The target is a glycolipid transfer protein domain-containing protein from rice (Oryza). The site is a largely helical, hydrophobic surface bordered by charged residues and loops, and the starting design is a 64-residue minibinder that lays two helices across it.

Target sequence: MAEVQVEVEVGGERRRPLAEYAAELEALSLSVRAAPPLRLKPLVQACHHALAFFDLLGAAFWKTEYAERLVALERAAEAMDNAEELVDRDVATGRVRATGTHSNNLVRVKRGIELKRALFQLMLAQLQMQKQQRVVSFDGSWPPSTRPMQKYINAANGLISYIDELFASRGLTTDF

Starting binder: MDEEEVMEQMKEILKDWMRYTGGDNSKRDRMITEVAKAMFDIFKEIIKEWKDDEEEKEEEEEEE

Structure prediction before any mutation:
């Protein structure tokens, strides 16, 4: 009885791991919008759950590399509170684009958000096409299981734009 | 669903991700294919879950 209940709860939790990641990213996105600048510690925290995403994909190499980027940013957060300070320090020392800089690590962490956003956009597009193909058999409502993907995409758009504008306002690109 | 088209789009997303990832490019195509297959399997599970939810929703409406 107790073991069955634990397994059911674990199984139910596994069916919705995306909702947890989406909620954390959404909270971060709303916080930055309300009170810039973007703080590094909350960013690392929100992105740390992406490691479970790489596990789900069987992408151990990408998980290890992404984890190393998160560790580096977490260490930088001990000395620099927010992303604007981090980039400004790297600009002042000419260390923005090179591998291993704090600014490079920030852009790489952003790439993980971009990756998940692109995948969820593809999945939602396919689900929308299947809904349209079944118009006669459906009431036309959007499936409940896609809500975490939409929430993640919206939050990701906000954070990606913020980071890109942070670099752009300093005359920098993020094409590295 | 056109599975071949979806797999190619997933591979393109992964190729874009890898443009900025360091490491061993000699294994790039294998890694892209393996991860794309894993993502496609997850996508099929999401579709199955969505269809199951629609069936459960219809059963609840009939009971009400």

All structures and outcomes here come from computational prediction, and none has been confirmed by experiment. Mutations are always in the binder, and each mutant is built on the running best and compared with it.

## Mutant 1: L14D, I42G, F43H

Binder L14 touches target W62, I42 meets target L56, and F43 rests against target M123, Q126 and L127. With all three replaced, predicted binding is far weaker, and the binder can no longer be placed reliably. Losing so much hydrophobic surface is the likely cause, though no single mutation can be blamed.

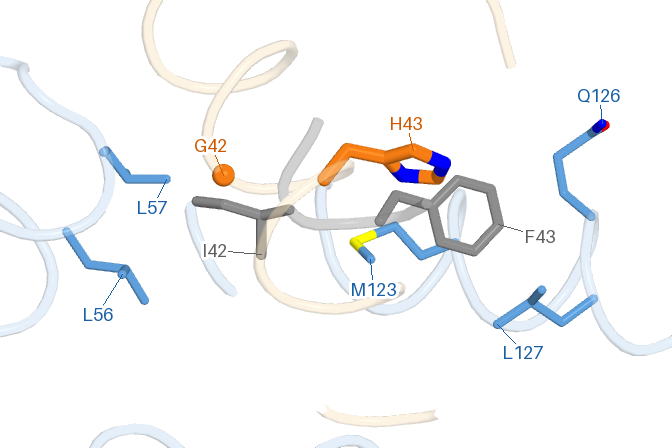
F43H and I42G near target L56, L57, M123, Q126 and L127, with old side chains gray, new ones orange and target residues blue. Throughout, dashed lines are the polar contacts of just the one model drawn; only those that persist from model to model count as bonds in the text.

## Mutant 2: W17Y, D53W, E64I

Binder W17 sits among target F54, W62, R111, G112 and L115, while D53 and E64 make no lasting contact. This is a better predicted binder and becomes the running best. The tyrosine keeps every neighbor except G112, the new tryptophan reaches target S141 through P144, and binder E54 gains a salt bridge to target R134. Extending the interface along helix 2 plausibly explains the gain.

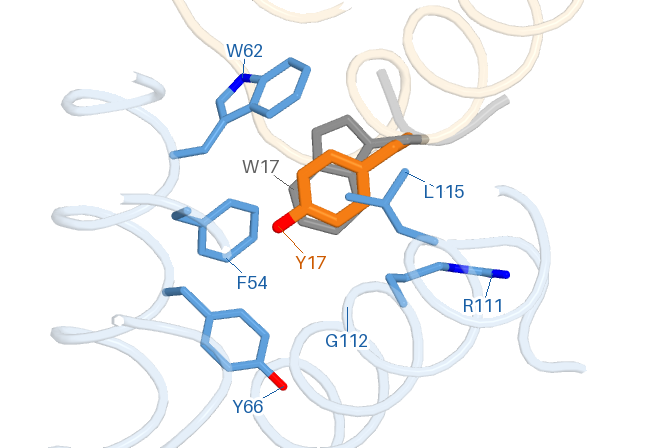
W17Y among target F54, W62, R111 and L115.

## Mutant 3: I42L, E61Q

On helix 2, I42 contacts target L56 and E61 has no regular partner. Predicted binding is essentially unchanged, so the running best stays. The leucine keeps L56 and adds target M123, while binder I13 loses target L119, apparently an even trade.

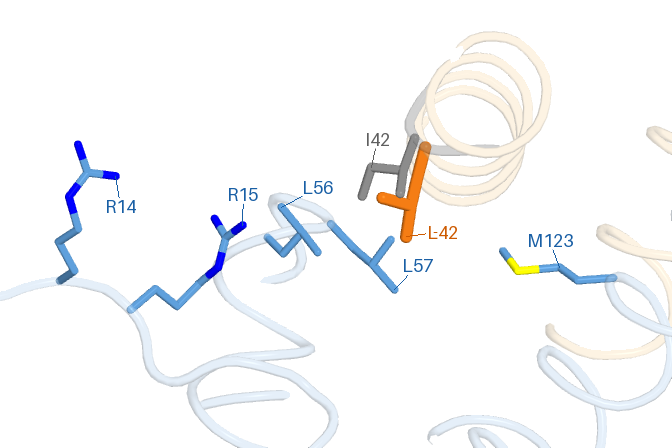
I42L beside target L56, L57 and M123.

## Mutant 4: I13S, Y17F, K57E

Binder I13 lies against target A118, L119 and L122, Y17 occupies the pocket by target W62, and K57 bonds to target D139 and S141. The combination is computed to be strongly unfavorable. Phenylalanine preserves the pocket contacts, but serine only grazes the target and glutamate loses both bonds, making those two the likelier culprits.

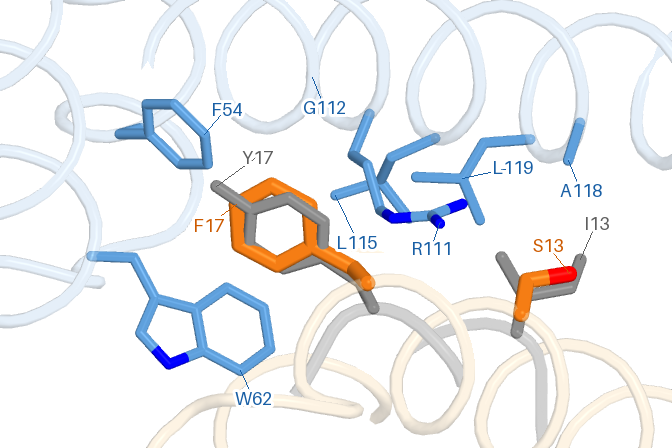
Y17F and I13S with target F54, W62, L115, A118 and L119.

## Mutant 5: F43L, E45Y, E49R

Binder F43 covers target M123, Q126 and L127, E45 forms salt bridges with target R14 and R15, and E49 also pairs with R15. The mutations are predicted to be harmless but are not kept. Leucine retains the ring's partners, while the salt bridges vanish. Those pairs may contribute little, as is common when water competes for charges.

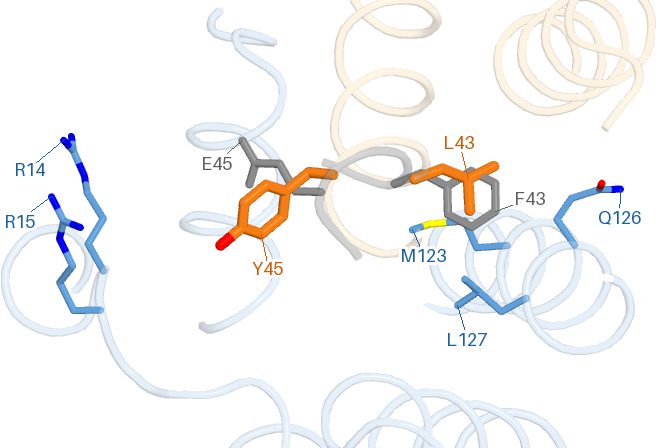
F43L and E45Y near target R14, R15, M123 and L127.

## Mutant 6: Y17M, Y20W, I42T

Binder Y17 fills its pocket and I42 touches target L56. Binder Y20 contacts target R108, R111, D175 and F176, with a backbone hydrogen bond to R108. The mutant is a much poorer predicted binder. Methionine loses target F54 and R111, threonine shifts to target L57, and tryptophan keeps most of the tyrosine's contacts. An underfilled pocket and a more polar position 42 could both contribute.

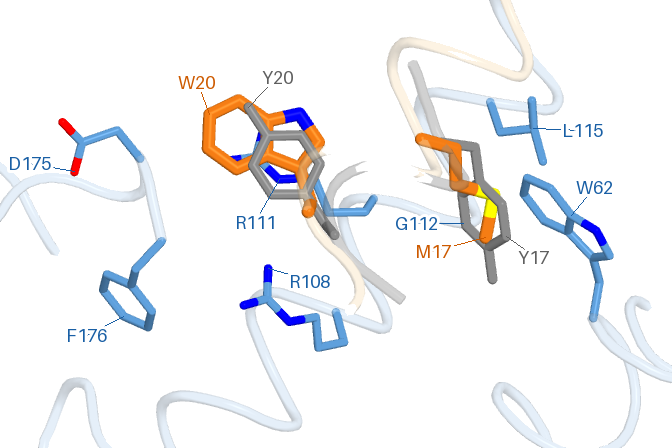
Y20W and Y17M with target W62, R108, R111, L115 and F176.

## Mutant 7: V6I, I42L, K48D

Binder V6 touches target Q126, I42 touches target L56, and K48 has no persistent contact. The set is computed to be neutral and is left behind. Isoleucine keeps Q126, and leucine exchanges L56 for target M123, again suggesting that position 42 accepts a similar aliphatic side chain.

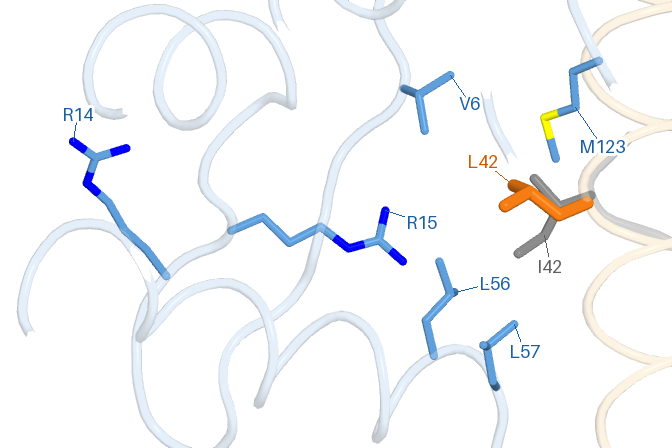
I42L near target L56, L57 and M123.

## Mutant 8: Q9S, F43V, K51L

Binder Q9 meets target L122, F43 spans target M123, Q126 and L127, and K51 brushes target Q130. Predicted binding is much weaker. Serine still reaches L122 and leucine finds target R134, but valine holds only M123. Since leucine was tolerated at 43, valine may be too short, although its effect is not isolated.

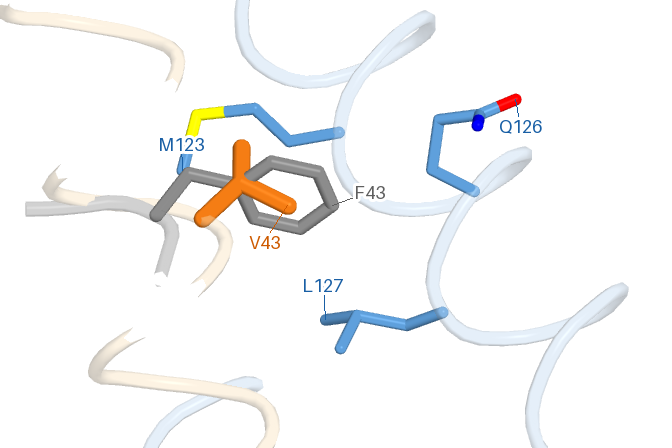
F43V facing target M123, Q126 and L127.

## Mutant 9: E49I, D52K

Binder E49 pairs with target R15, whereas D52 has no consistent partner. The change is predicted to be harmful. Isoleucine only skims target V4 and S145, and lysine gains nothing. The contacts do not explain this well, because mutant 5 lost the same bridge without penalty.

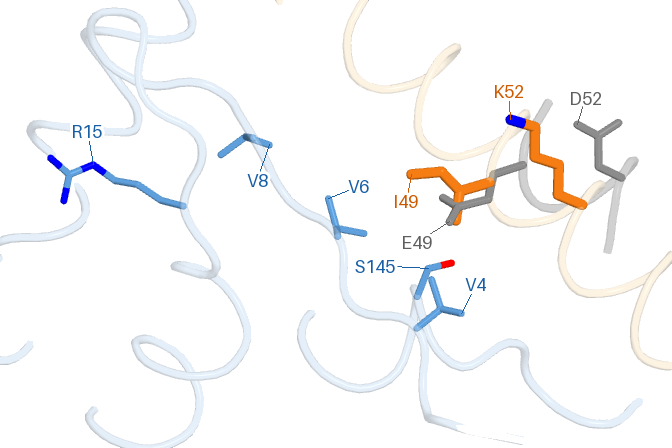
E49I and D52K near target V4, R15 and S145.

## Mutant 10: F43K, K51Y

Binder F43 lies on target M123, Q126 and L127, with K51 just reaching target Q130. The result is a poorer predicted binder. The new lysine keeps M123 and Q126 but loses L127, and the tyrosine meets target R134. Placing a charge on this mostly nonpolar patch is probably costly.

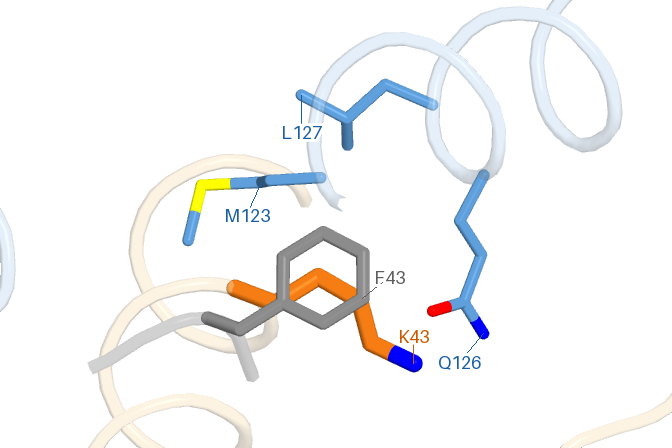
F43K against target M123, Q126 and L127.

## Mutant 11: Y17S, E54R

Binder Y17 contacts target F54, W62, R111 and L115, and binder E54 pairs with target R134. These mutations are computed to be unfavorable. Serine hydrogen-bonds to W62 and still touches L115 but gives up the rest, while arginine moves to target V135. Either the emptier pocket or the broken salt bridge could be responsible.

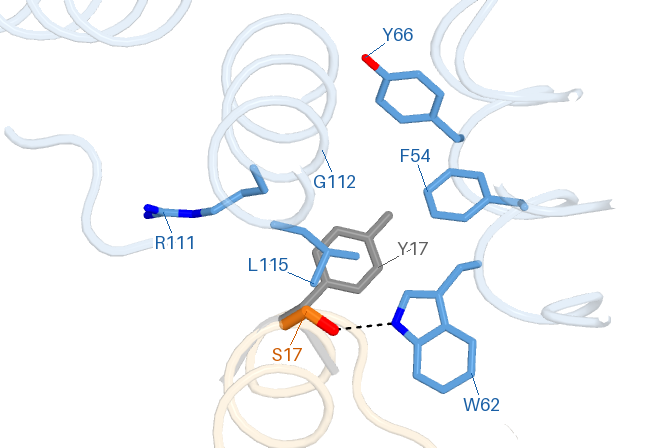
Y17S among target F54, W62, R111 and L115.

## Mutant 12: E45R, I46V, E49D

Binder E45 and E49 bridge to the target's R14 and R15 patch, and I46 has glancing contacts that include target M123 and L127. Predicted binding is about the same, and the running best stands. Valine settles against both residues while the bridges disappear, further evidence that these charge pairs are dispensable.

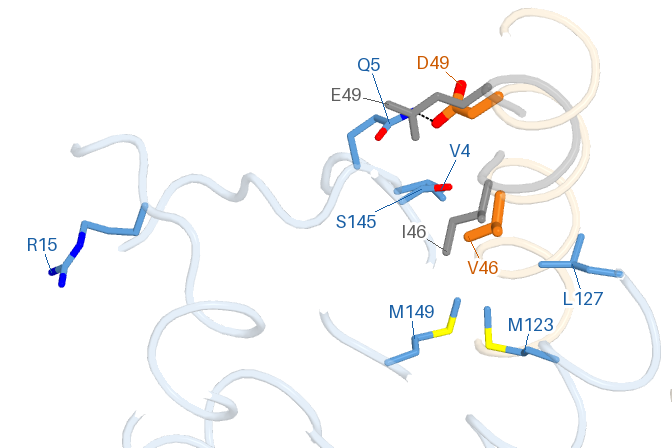
I46V and E49D with target V4, R15, M123 and L127.

## Mutant 13: Y17V, A38K, F43Y

Binder Y17 lies by target F54 and W62, A38 on target L57, and F43 on the target's M123 patch. Together the mutations weaken predicted binding. Valine loses both aromatic partners, lysine stays on L57, and the new tyrosine loses target L127. Binder Y20 also drops its hydrogen bond to target R108. A side chain too small for the pocket is one plausible cause.

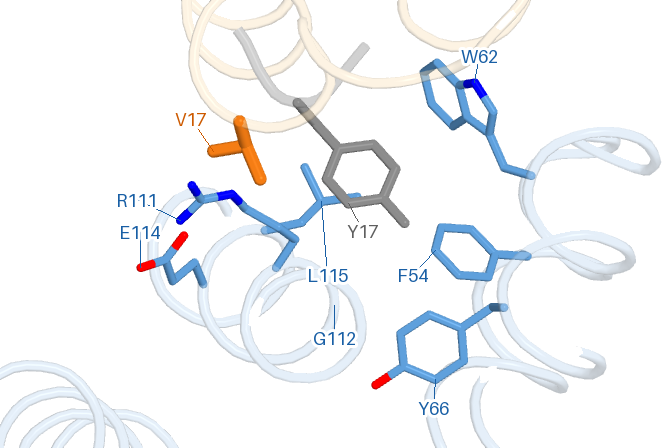
Y17V with target F54, W62, R111, E114 and L115.

## Mutant 14: M18V, V35I, D52S

Binder M18 leans on target W62, V35 touches target L57 and A59, and D52 makes no lasting contact. The trio is predicted to be very harmful. Both new branched residues contact W62, while binder Y17 loses target F54 and W62, and binder Y20 loses its hydrogen bond. Crowding around W62 may displace helix 1, though a role for position 52 cannot be excluded.

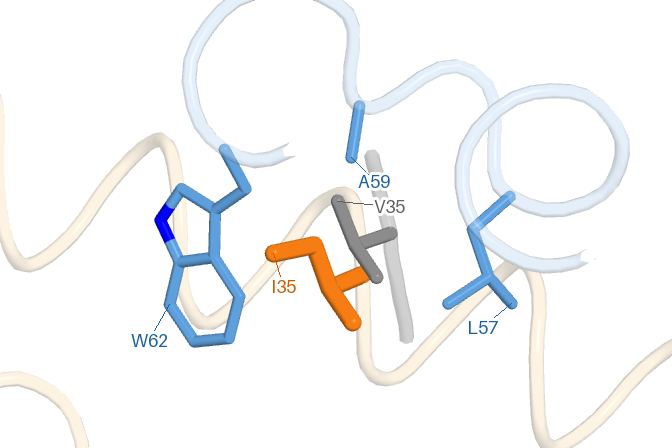
V35I beside target L57, A59 and W62.

## Mutant 15: I42K, E54H, E61D

Binder I42 touches target L56, E54 bridges to target R134, and E61 is unengaged. Predicted binding is weaker. Lysine still reaches L56, and histidine trades the bridge for contact with target F138. A charge beside leucine and the lost ion pair are both reasonable explanations.

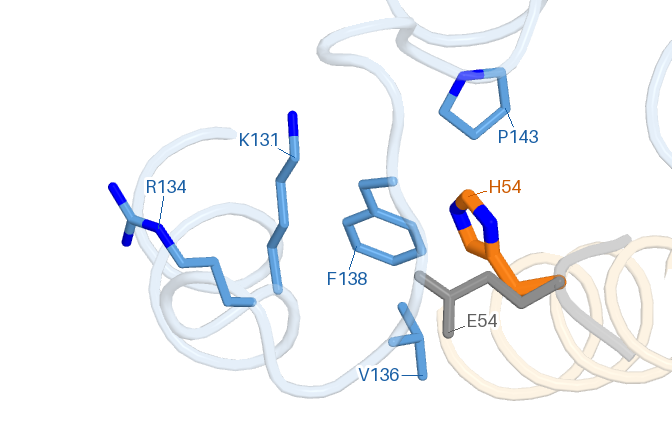
E54H near target R134, V136 and F138.

## Mutant 16: M10I, W50V

Binder M10 touches target L122, and W50 spreads over target L127, Q130, K131 and P143. The pair is computed to be favorable and is carried forward. Isoleucine only brushes target L119 and L122, valine keeps L127 and P143, and binder F43 shifts toward L122. Lost contacts do not explain a gain, but less bulk may let the helices seat more comfortably.

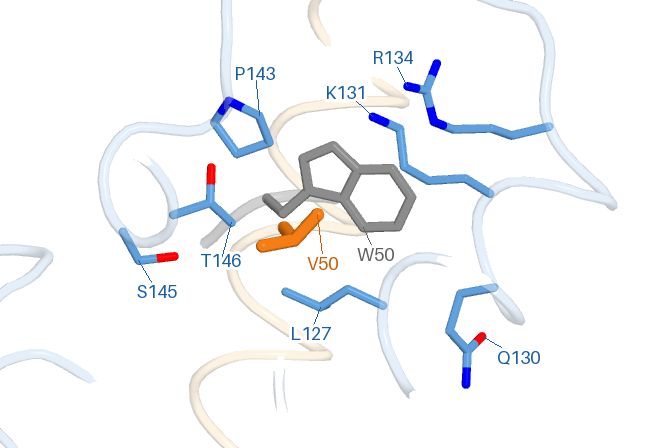
W50V with target L127, Q130, K131 and P143.

## Mutant 17: I10F, A38G

Binder I10 grazes target L119 and L122, and A38 sits against target L57. This mutant is a poorer predicted binder. Phenylalanine engages L119 and L122, but binder I13 loses the first and binder F43 the second, while glycine scarcely reaches L57. The ring may crowd its neighbors, and glycine may loosen helix 2.

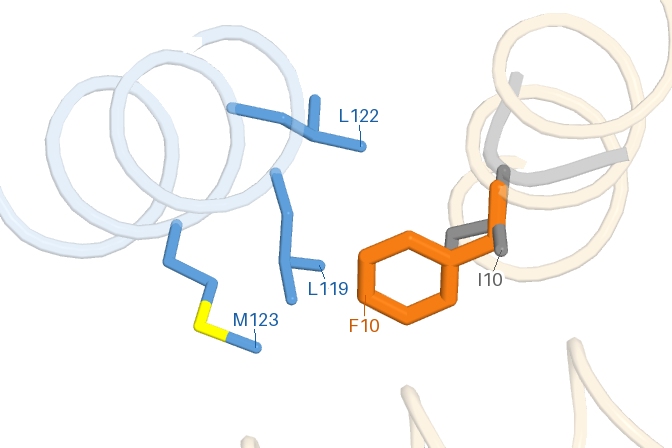
I10F beside target L119, L122 and M123.

## Mutant 18: M18G, M31I, E61N

Binder M18 and M31 both touch target W62, M31 also meets target F61, and binder E61 skims target S137. Predicted binding is stronger, giving a new running best. Isoleucine keeps both aromatic partners, glycine hardly touches W62, and asparagine is unengaged. Binder T21 now reaches W62, binder K27 meets F61, and binder G22 makes a backbone hydrogen bond to target E65. Removing the side chain at 18 may let the connecting loop approach the target.

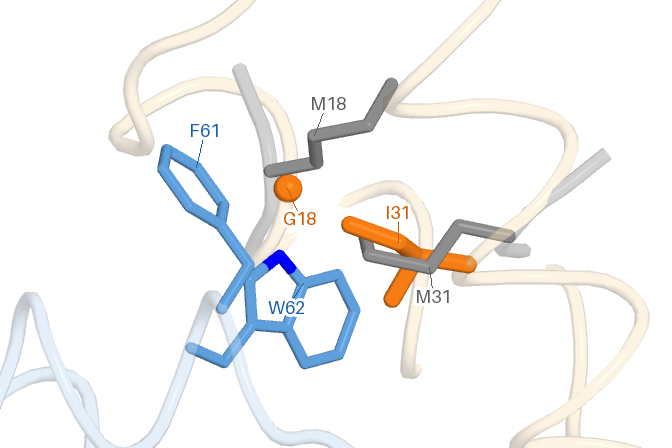
M31I and M18G next to target F61 and W62.

## Mutant 19: F43Y, I47K, V50A

Binder F43 contacts target L122 and M123, I47 touches target L127, and V50 meets L127 and target P143. The mutations are computed to be neutral and are not retained. Tyrosine sits on M123 and target Q126, lysine turns to target Q130, and alanine keeps P143. New contacts from binder M1 and M39 may offset the losses.

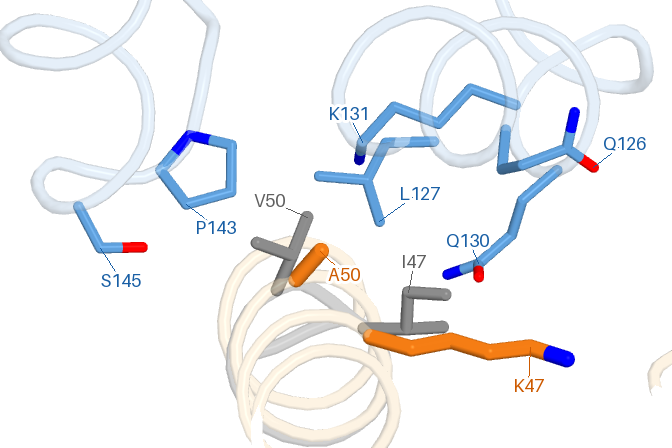
V50A and I47K near target L127, Q130 and P143.

## The resulting design

The overall best is mutant 18, a far better predicted binder than the start, with a confidently modelled interface. It carries W17Y, D53W and E64I from mutant 2, M10I and W50V from mutant 16, and its own M18G, M31I and E61N.

Final binder: MDEEEVMEQIKEILKDYGRYTGGDNSKRDRIITEVAKAMFDIFKEIIKEVKDWEEEKEEENEEI

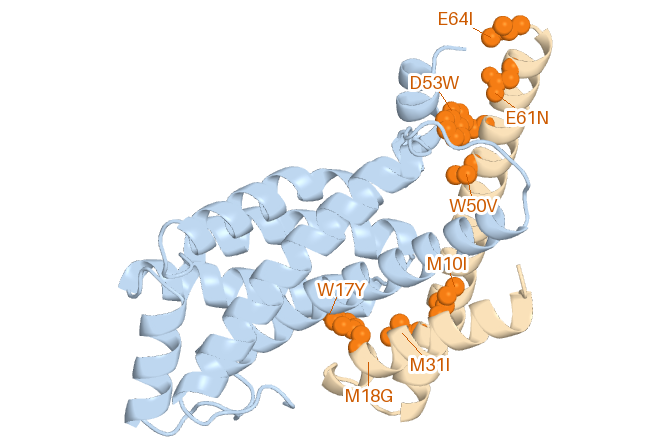
The final complex, with the target pale blue, the binder pale orange and side chains that differ from the start as orange spheres.

## What the target wants

Because the mutations came in groups, preferences at single positions are inferences. On binder helix 1, the predictions favor an aromatic residue at 17, tyrosine in the best design, beside target F54, W62 and L115. It is flanked by a hydrophobic I13 on target A118, L119 and L122, and by Y20 at target R108. On helix 2, they favor V35, A38 and isoleucine or leucine at 42 around target L56 and L57, with a sizeable uncharged residue at 43 against target M123.

Farther along, the favored designs extend the interface with binder W53 on target P143 and P144, and with binder E54 and K57 paired to target R134 and D139. The salt bridges from binder 45 and 49 appear optional. Less bulk can also suit this surface, as glycine at 18 and valine at 50 both accompany predicted gains.

The predictions argue against small or charged replacements at binder 13, 14, 17, 42 and 43, against giving up the charges at 54 and 57, and against extra bulk at 10 or 35, where new contacts seem to come at the expense of neighboring ones.